Designing a nanobody against a Flavobacteriaceae CAP domain-containing protein

The target is a CAP domain-containing protein from Flavobacteriaceae: MKKITSTGFTLLFCAVFLTSCSKDNIQDDVTAYDQVVAERTDYSYNTIEVEILDEINLYREAIGLRELKPMAKLSIESEGHTEYMIDEGTVSHDNFPLRASKLMNGAGAKAVAENVGYGYRTSNAVVNAWLKSKGHRENIEGGYTHFGISVRQDEEGKNYFTNIFIKK

The starting nanobody, numbered sequentially along its chain, is: QVQLQESGGGLVQAGGSLRLSCAASGSTYSIDRMGWYRQAPGKEREFVAAIERDGSTKYADSVKGRFTISRDNAKNTVYLQMNSLKPEDTAVYYCAVTVTWDSGAMYWGQGTQVTVSS

Structure prediction before any mutation:
């Protein structure tokens, strides 16, 4: 019998004499559904994406707000919209209710918000631009719990940005 | 920021009617889209109906002809008139609003229970 080590749910025990599951888990502060969905699809962040997430959290910490947790599912949704904007050649919130509905179902989101951007060359430029815009700043300052970013370039090398925030 | 207050749910016999209301407050921006979603036990939350600021409407196929959505822009309130109710309409109904000025955000409330008995 091939053995999978013990199960590690929470700690309940024990009865792990049997088969077990991997426990390289994981964020127990999210729902099991969120974790399962995140684990089915990973997202590889590039440098500007990591910088944007870090700069948003540095800003939030500086004004006394909780840190947001990155979530791959949000970056996957952000990627889809970023690629849509590239294909259309325009910045928009097109289909946002559909993305929000998917996240209600897939991540248990009670609120969803979205910042978009175009043409900025650095993480600092886009984050500063969002903070100077009241609506985008309110999203960054919102009572959300998780976020996800995707940055992709069009054929001319210009960046398109989508950052999604959710409250679980 | 946006707060949603749903009302009008309850228990009703099949074939009956209910009218749901949802008032939105606390938004510093105009509300673009107002709508309703529902979630039956053991199922995913699904779209029911939406109405845009200009009055245009969209309905899920399962409710067309039986449900009518309307809104009062001065009160930021959306209504759902539900006629010819079926046991399959039993669900928690959630009001949802979208604010898309400058940036997009979507909010929904705690929901109101609708139970249709056969």
């Amino acid at each position: 019998m091939k053995k999978i080590t013990s199960t590690g749910f929470t700690l309940l025990f024990c009865a792990v004499f049997l088969t077990s599951c991997s426990k390289d888990n994981i964020q127990d502060d999210v729902t099991a559904y969120d974790q399962v969905v995140a684990e089915r699809t990973d997202y590889s962040y590039n440098t500007i994406e990591v910088e944007i997430l870090d700069e948003i959290n540095l800003y939030r910490e500086a004004i006394g707000l909780r840190e947001l947790k990155p979530m791959a599912k949000l970056s996957i949704e952000s990627e889809g919209h970023t690629e849509y904007m590239i294909d259309e050649g325009t910045v928009s919130h097109d289909n946002f209710p559909l993305r929000a509905s998917k996240l209600m179902n897939g991540a248990g989101a009670k609120a969803v918000a979205e910042n978009v951007g175009y043409g900025y060359r650095t993480s600092n430029a886009v984050v500063n631009a969002w903070l100077k815009s009241k609506g985008h700043r309110e999203n960054i300052e919102g009572g959300y719990t998780h976020f996800g970013i995707s940055v992709r370039q069009d054929e001319e090398g210009k960046n398109y940005f989508t950052n999604i925030f959710i409250k679980k | 920021q946006v707060q949603l207050q749903e009302s009008g749910g309850g228990l009703v016999q099949a074939g009956g009617s209910l009218r749901l209301s949802c008032a939105a407050s606390g938004s510093t921006y105009s509300i673009d889209r107002m709508g309703w979603y529902r979630q039956a036990p053991g199922k995913e939350r699904e779209f029911v109906a939406a109405i845009e600021r200009d009055g245009s409407t969209k309905y899920a196929d399962s409710v067309k002809g039986r449900f009518t959505i309307s809104r009062d822009n001065a009160k930021n309130t959306v209504y759902l008139q539900m006629n010819s109710l079926k046991p399959e309409d039993t669900a928690v109904y959630y009001c949802a609003v979208t604010v898309t000025w400058d940036s997009g955000a979507m909010y929904w409330g705690q929901g109101t229970q609708v139970t249709v008995s056969s």

All structures and binding effects described here are computed predictions, not measurements.

The first candidate changes alanine 105 to serine in the binder's CDR3 loop, and predicted affinity falls far below that of the starting design, our baseline. Ala105 rests against Ala113 in a target strand, whereas the serine variant cannot be placed reliably on the target. A hydroxyl can be costly beside a nonpolar partner, but the cause here is unclear.

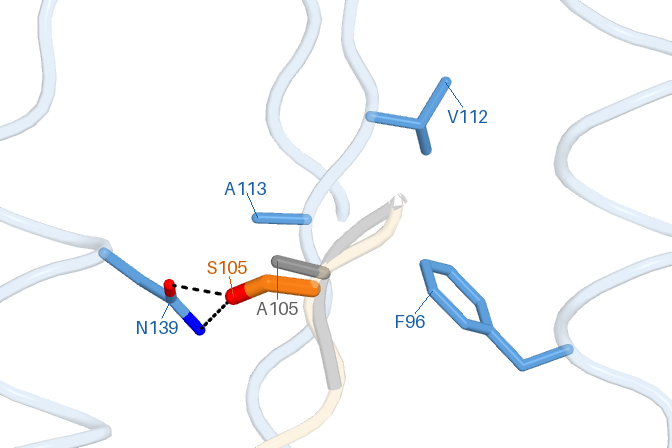
Alanine 105 to serine, with the old side chain in gray, the new one in orange, and target Phe96, Val112, Ala113 and Asn139 in blue. The close-ups each come from a single predicted structure, whose polar contacts are dashed; some don't hold up in repeat predictions, and the text doesn't count them.

Changing aspartate 102 to glutamate, also in CDR3, gives a poorer predicted binder. Asp102 hydrogen-bonds to target Ser133 and the backbone of Gly135, lies against that glycine, and bonds through its own backbone to target His136. Glutamate keeps the charge and the hydrogen bonds but loses the packing, so its extra methylene probably loosens a close fit.

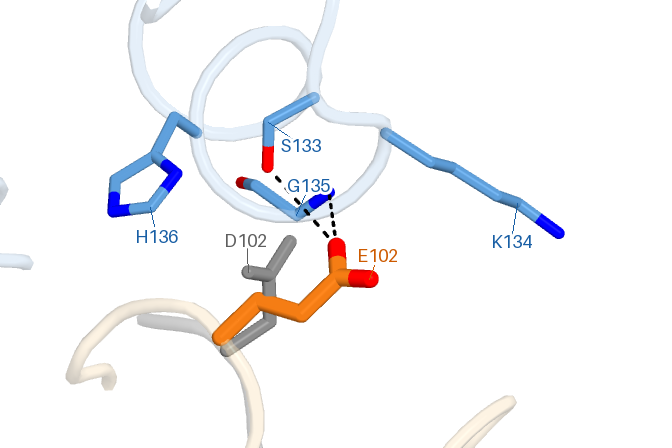
Aspartate 102 to glutamate, beside target Ser133, Lys134, Gly135 and His136.

With aspartate 102 to serine, predicted affinity falls. Only the backbone hydrogen bond to target His136 survives, and the contacts with Ser133 and Gly135 disappear. Serine is polar, but it seems too short to do the work of the carboxylate.

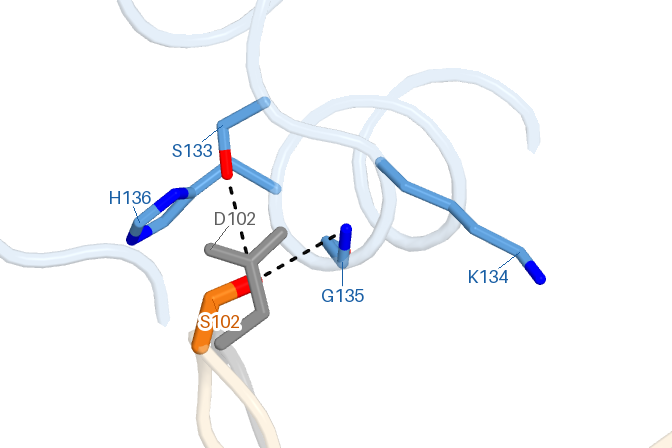
Aspartate 102 to serine, with target residues Ser133 through His136.

The CDR3 substitution glycine 104 to arginine lowers predicted affinity. The Gly104 backbone hydrogen-bonds to target His93 and to the backbone of Glu114. Arginine keeps the Glu114 bond, trades the His93 bond for one to Asn139, and leans on His93 and Phe96. Elsewhere, binder Tyr29 loses its bond to the target's Gly135 backbone. Accommodating a long, charged side chain may cost more than the new packing returns.

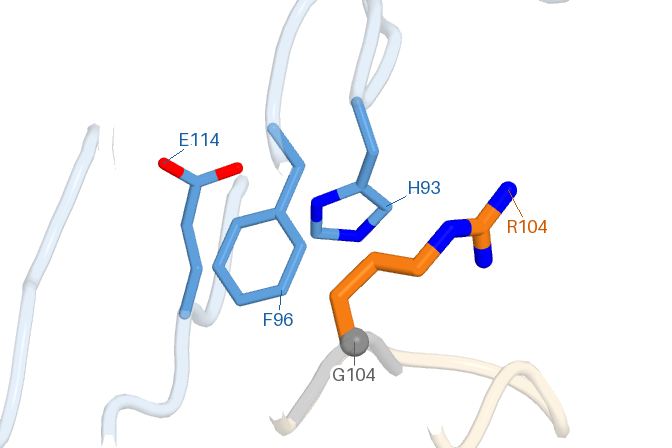
Glycine 104 to arginine near target His93, Phe96 and Glu114, with the old binder laid onto the new pose.

Next comes threonine 100 to proline in CDR3, a far poorer predicted binder. Thr100 only grazes target His93, yet the variant has no dependable binding pose. Proline restricts the backbone and removes its amide hydrogen, so it may disturb the loop shape that neighboring residues rely on.

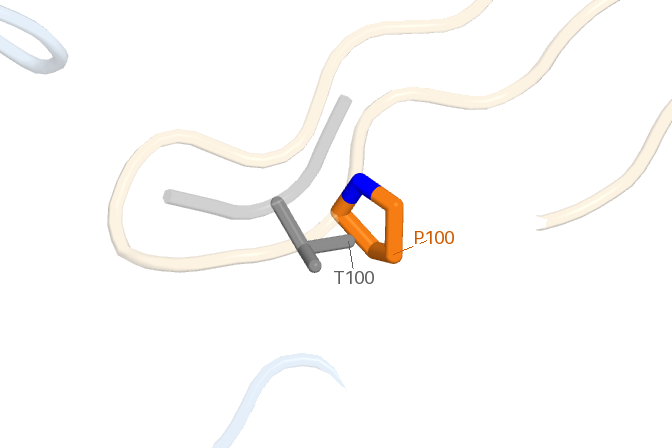
Threonine 100 to proline, with no target residue close enough to be drawn.

Changing aspartate 102 to tyrosine makes predicted affinity fall. No trustworthy complex emerges, so the new contacts are unknown. A bulky ring is plausibly a poor replacement for a compact carboxylate bonded to target Ser133 and Gly135.

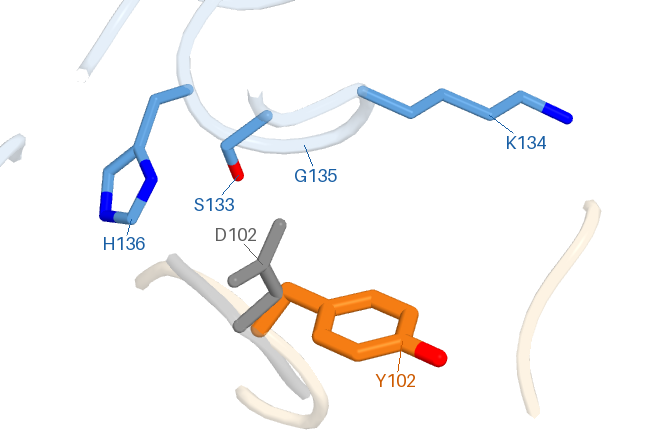
Aspartate 102 to tyrosine, laid onto the earlier design's pose beside target Ser133 through His136.

The candidate with aspartate 102 to leucine is a poorer predicted binder, and its placement is uncertain. Leucine branches like aspartate, but its side chain cannot hydrogen-bond to target Ser133 or Gly135. Taken together, the substitutions here suggest that the site prefers both the length and the polarity of aspartate.

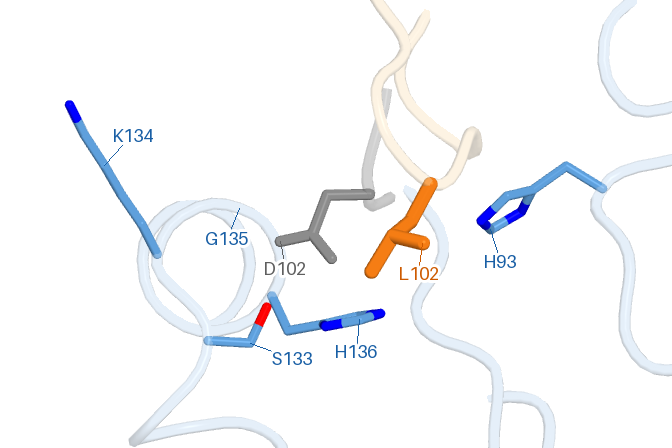
Aspartate 102 to leucine, laid onto the earlier design's pose near target His93 and Ser133 through His136.

At the end of CDR3, tyrosine 107 to leucine reduces predicted affinity. Tyr107 makes only glancing contact with target Lys110, Ala111 and Tyr144, and the variant finds no convincing position. Such light contacts do not explain the loss.

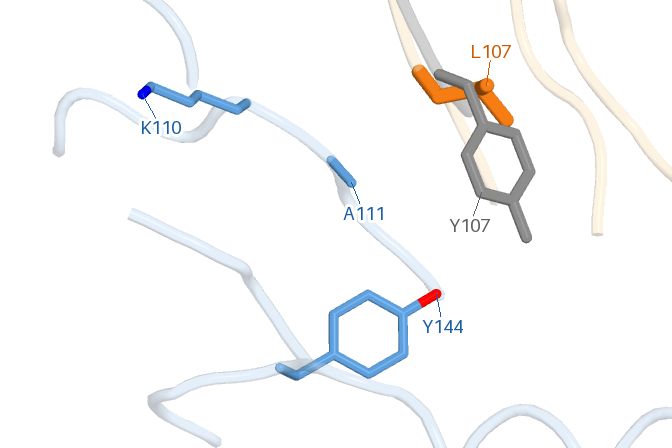
Tyrosine 107 to leucine, laid onto the earlier design's pose by target Lys110, Ala111 and Tyr144.

When the substitution is serine 103 to threonine in CDR3, predicted affinity falls. Ser103 hydrogen-bonds to target Asn139 and the Gly135 backbone while resting against His136. Threonine merely presses against Gly135, and binder Gly104 loses its backbone bond to target His93. The added methyl group appears to crowd this stretch of the loop.

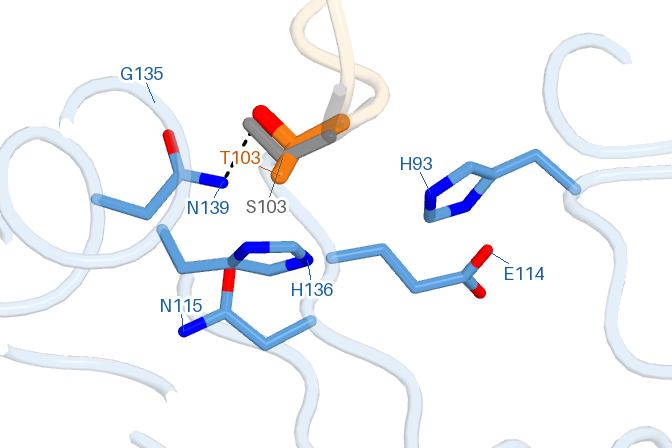
Serine 103 to threonine, among target His93, Glu114, Asn115, Gly135, His136 and Asn139.

Pairing threonine 28 to tryptophan in CDR1 with alanine 105 to tyrosine gives a much poorer predicted binder. In the baseline, Thr28 brushes target Lys134 and Glu138, and Ala105 meets target Ala113. With both enlarged, the binding mode is unresolved. Either ring could be too bulky, and their effects cannot be separated.

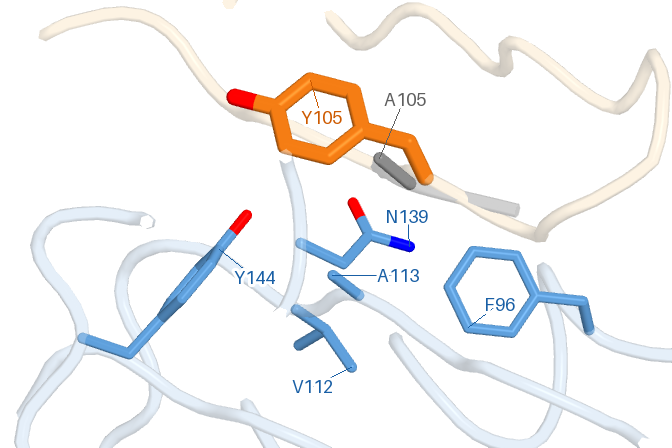
Alanine 105 to tyrosine, with target Phe96, Val112, Ala113, Asn139 and Tyr144.

For glycine 104 to leucine, predicted affinity falls steeply. The glycine's backbone bonds to target His93 and Glu114 hold it close to the surface, and the leucine variant yields no reliable complex. As with arginine, a large side chain may be hard to accommodate there.

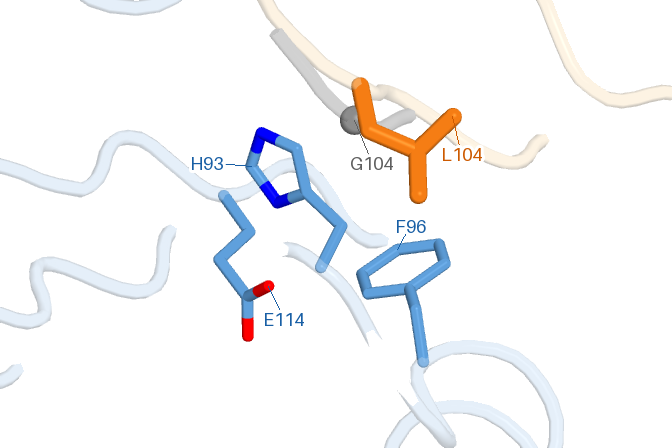
Glycine 104 to leucine, beside target His93, Phe96 and Glu114.

Changing threonine 98 to asparagine, early in CDR3, produces a far poorer predicted binder. Thr98 lies against target Phe96, while the variant has no well-defined pose. Asparagine lacks threonine's methyl group and branching, and its amide may suit the aromatic ring less well. The starting design is still the baseline.

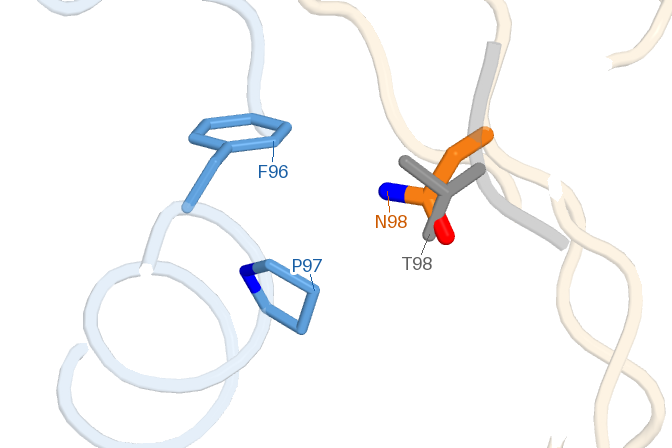
Threonine 98 to asparagine, next to target Phe96 and Pro97.

The next candidate combines threonine 100 to tyrosine with glycine 104 to alanine, and predicted affinity rises. Where Thr100 hardly reaches target His93, Tyr100 packs against both His93 and Phe96. Ala104 touches the same rings, keeps the backbone bond to target Glu114, and exchanges the one to His93 for one to Asn139. Binder Tyr29 also gains a hydrogen bond to target Glu138.

Better coverage of the target's rings is a likely reason, though neither substitution can be credited alone. Note that Arg104 makes the same contacts as Ala104 in a poorer predicted binder, so contacts alone do not settle an outcome. Both substitutions enter the baseline.

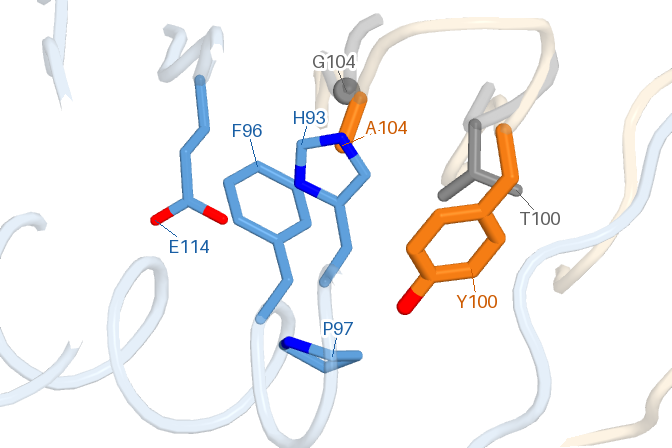
Threonine 100 to tyrosine and glycine 104 to alanine near target His93, Phe96, Pro97 and Glu114, with the old binder laid onto the new pose.

On this baseline, methionine 106 to valine in CDR3 gives a poorer predicted binder. Both residues contact target Phe96 and Ala100 and pair backbone to backbone with Val112, but the binder shifts on the target. The shorter, branched valine may reach the same partners only by compromising the wider fit.

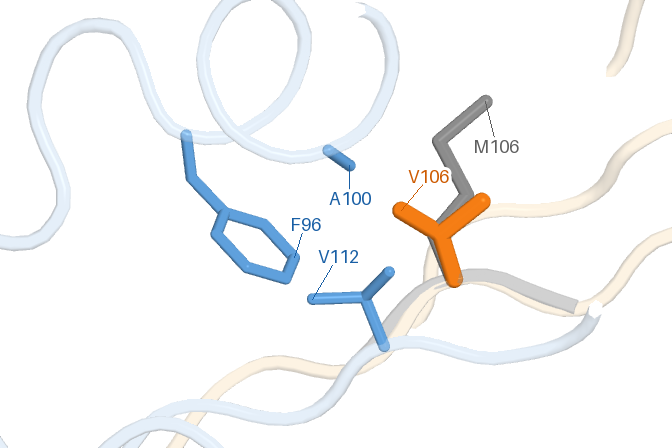
Methionine 106 to valine by target Phe96, Ala100 and Val112, with the old binder laid onto the new pose.

Changing serine 103 to glycine yields a better predicted binder. The serine's hydrogen bonds to target Gly135 and Asn139 and its packing against His136 give way to faint contacts, while binder Tyr37, in the framework, now meets target Ser101. The lost bonds do not explain a gain. Since the larger threonine lowers predicted affinity on the earlier baseline, room or backbone freedom may matter more here. Gly103 is carried forward.

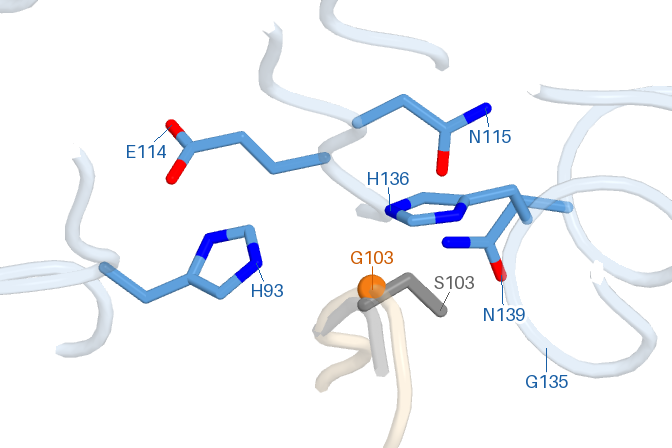
Serine 103 to glycine, among target His93, Glu114, Asn115, Gly135, His136 and Asn139.

Alanine 105 to serine is now tried on the updated baseline, and predicted affinity is essentially unchanged. Serine sits against target Ala113 just as alanine does. The same substitution is very damaging in the starting design, which suggests that its cost depends on the surrounding loop. The baseline keeps Ala105.

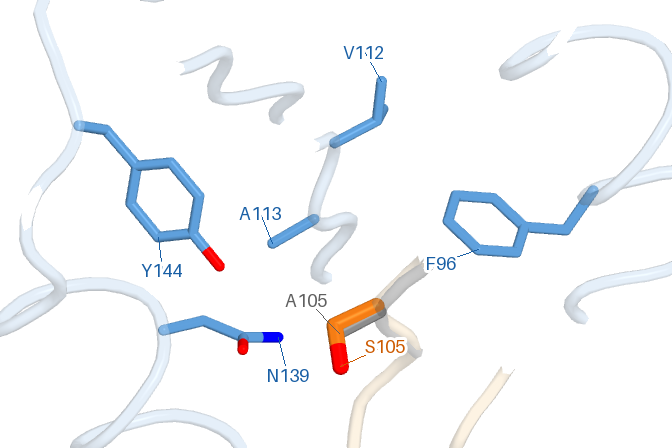
Alanine 105 to serine, with target Phe96, Val112, Ala113, Asn139 and Tyr144.

With tryptophan 101 to threonine in CDR3, predicted affinity rises. Trp101 lies against target Gly135, which threonine only skims, so the contacts do not account for the gain. Perhaps the smaller, more polar residue lets the loop settle more easily. Thr101 joins the baseline.

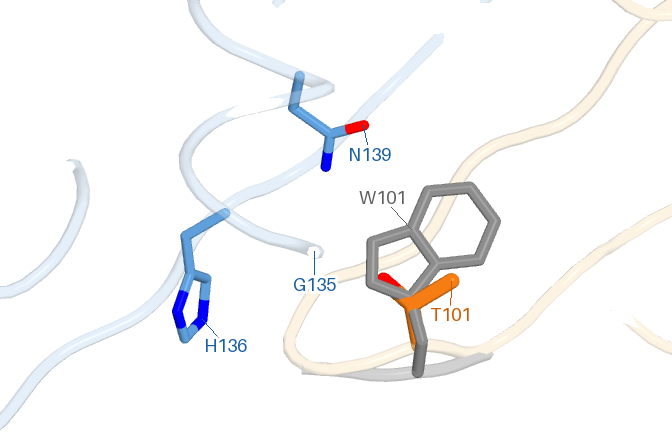
Tryptophan 101 to threonine, near target Gly135, His136 and Asn139.

Combining tyrosine 29 to tryptophan in CDR1 with alanine 104 to leucine makes a far poorer predicted binder. Tyr29 hydrogen-bonds to and rests against target Glu138, whereas tryptophan contacts Lys134 instead. Leu104 keeps the alanine's contacts, but binder Arg33, Thr98 and Tyr100 lose their packing against target Pro97, Phe96 and His93, respectively. Leucine may push its neighbors away, consistent with its earlier result, though the lost Glu138 bond could also contribute. Neither substitution is kept.

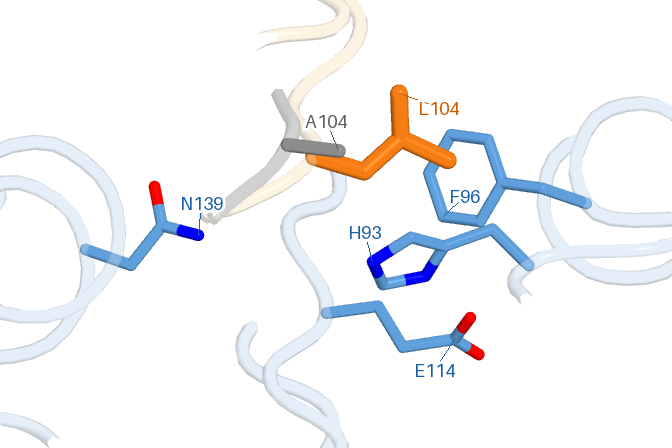
Alanine 104 to leucine near target His93, Phe96, Glu114 and Asn139, with the old binder laid onto the new pose.

The best design overall carries threonine 100 to tyrosine, tryptophan 101 to threonine, serine 103 to glycine and glycine 104 to alanine. It is a far better predicted binder than the start, and its interface is modelled with confidence.

Its sequence is: QVQLQESGGGLVQAGGSLRLSCAASGSTYSIDRMGWYRQAPGKEREFVAAIERDGSTKYADSVKGRFTISRDNAKNTVYLQMNSLKPEDTAVYYCAVTVYTDGAAMYWGQGTQVTVSS

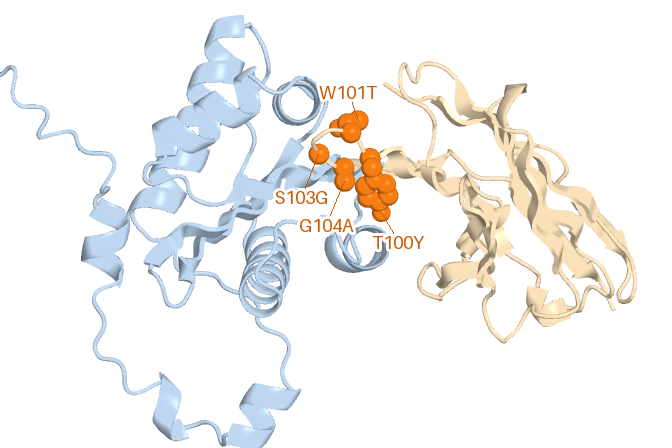
The whole final complex, with the target in pale blue, the binder in pale orange and the side chains that differ from the start as orange spheres.

Against this target, the predictions favor a binder that pairs its backbone with the target's strand: binder Ala104, Met106 and Trp108 bond to target Glu114, Val112 and Lys110, respectively. Nonpolar and aromatic surfaces surround that pairing. Binder Thr98, Tyr100, Ala104 and Met106 gather around target Phe96, with Tyr100 and Ala104 also covering His93, while binder Trp108 reaches target Ala100 and Met104. The binder's Arg33, Tyr37, Glu44 and Arg45 extend the contact along the same target helix.

On the polar side, the predictions favor a short carboxylate at binder position 102, facing target Ser133, Gly135 and His136, and they retain the hydrogen-bonding Tyr29 opposite target Glu138. Within the binder loop they prefer small residues, with threonine at 101, glycine at 103 and alanine at 104 and 105, alongside threonine at 98, a long flexible side chain at 106 and tyrosine at 107. They disfavor proline at 100, asparagine at 98, the tested replacements of Asp102, branching at 103 or 106, and large side chains at 104.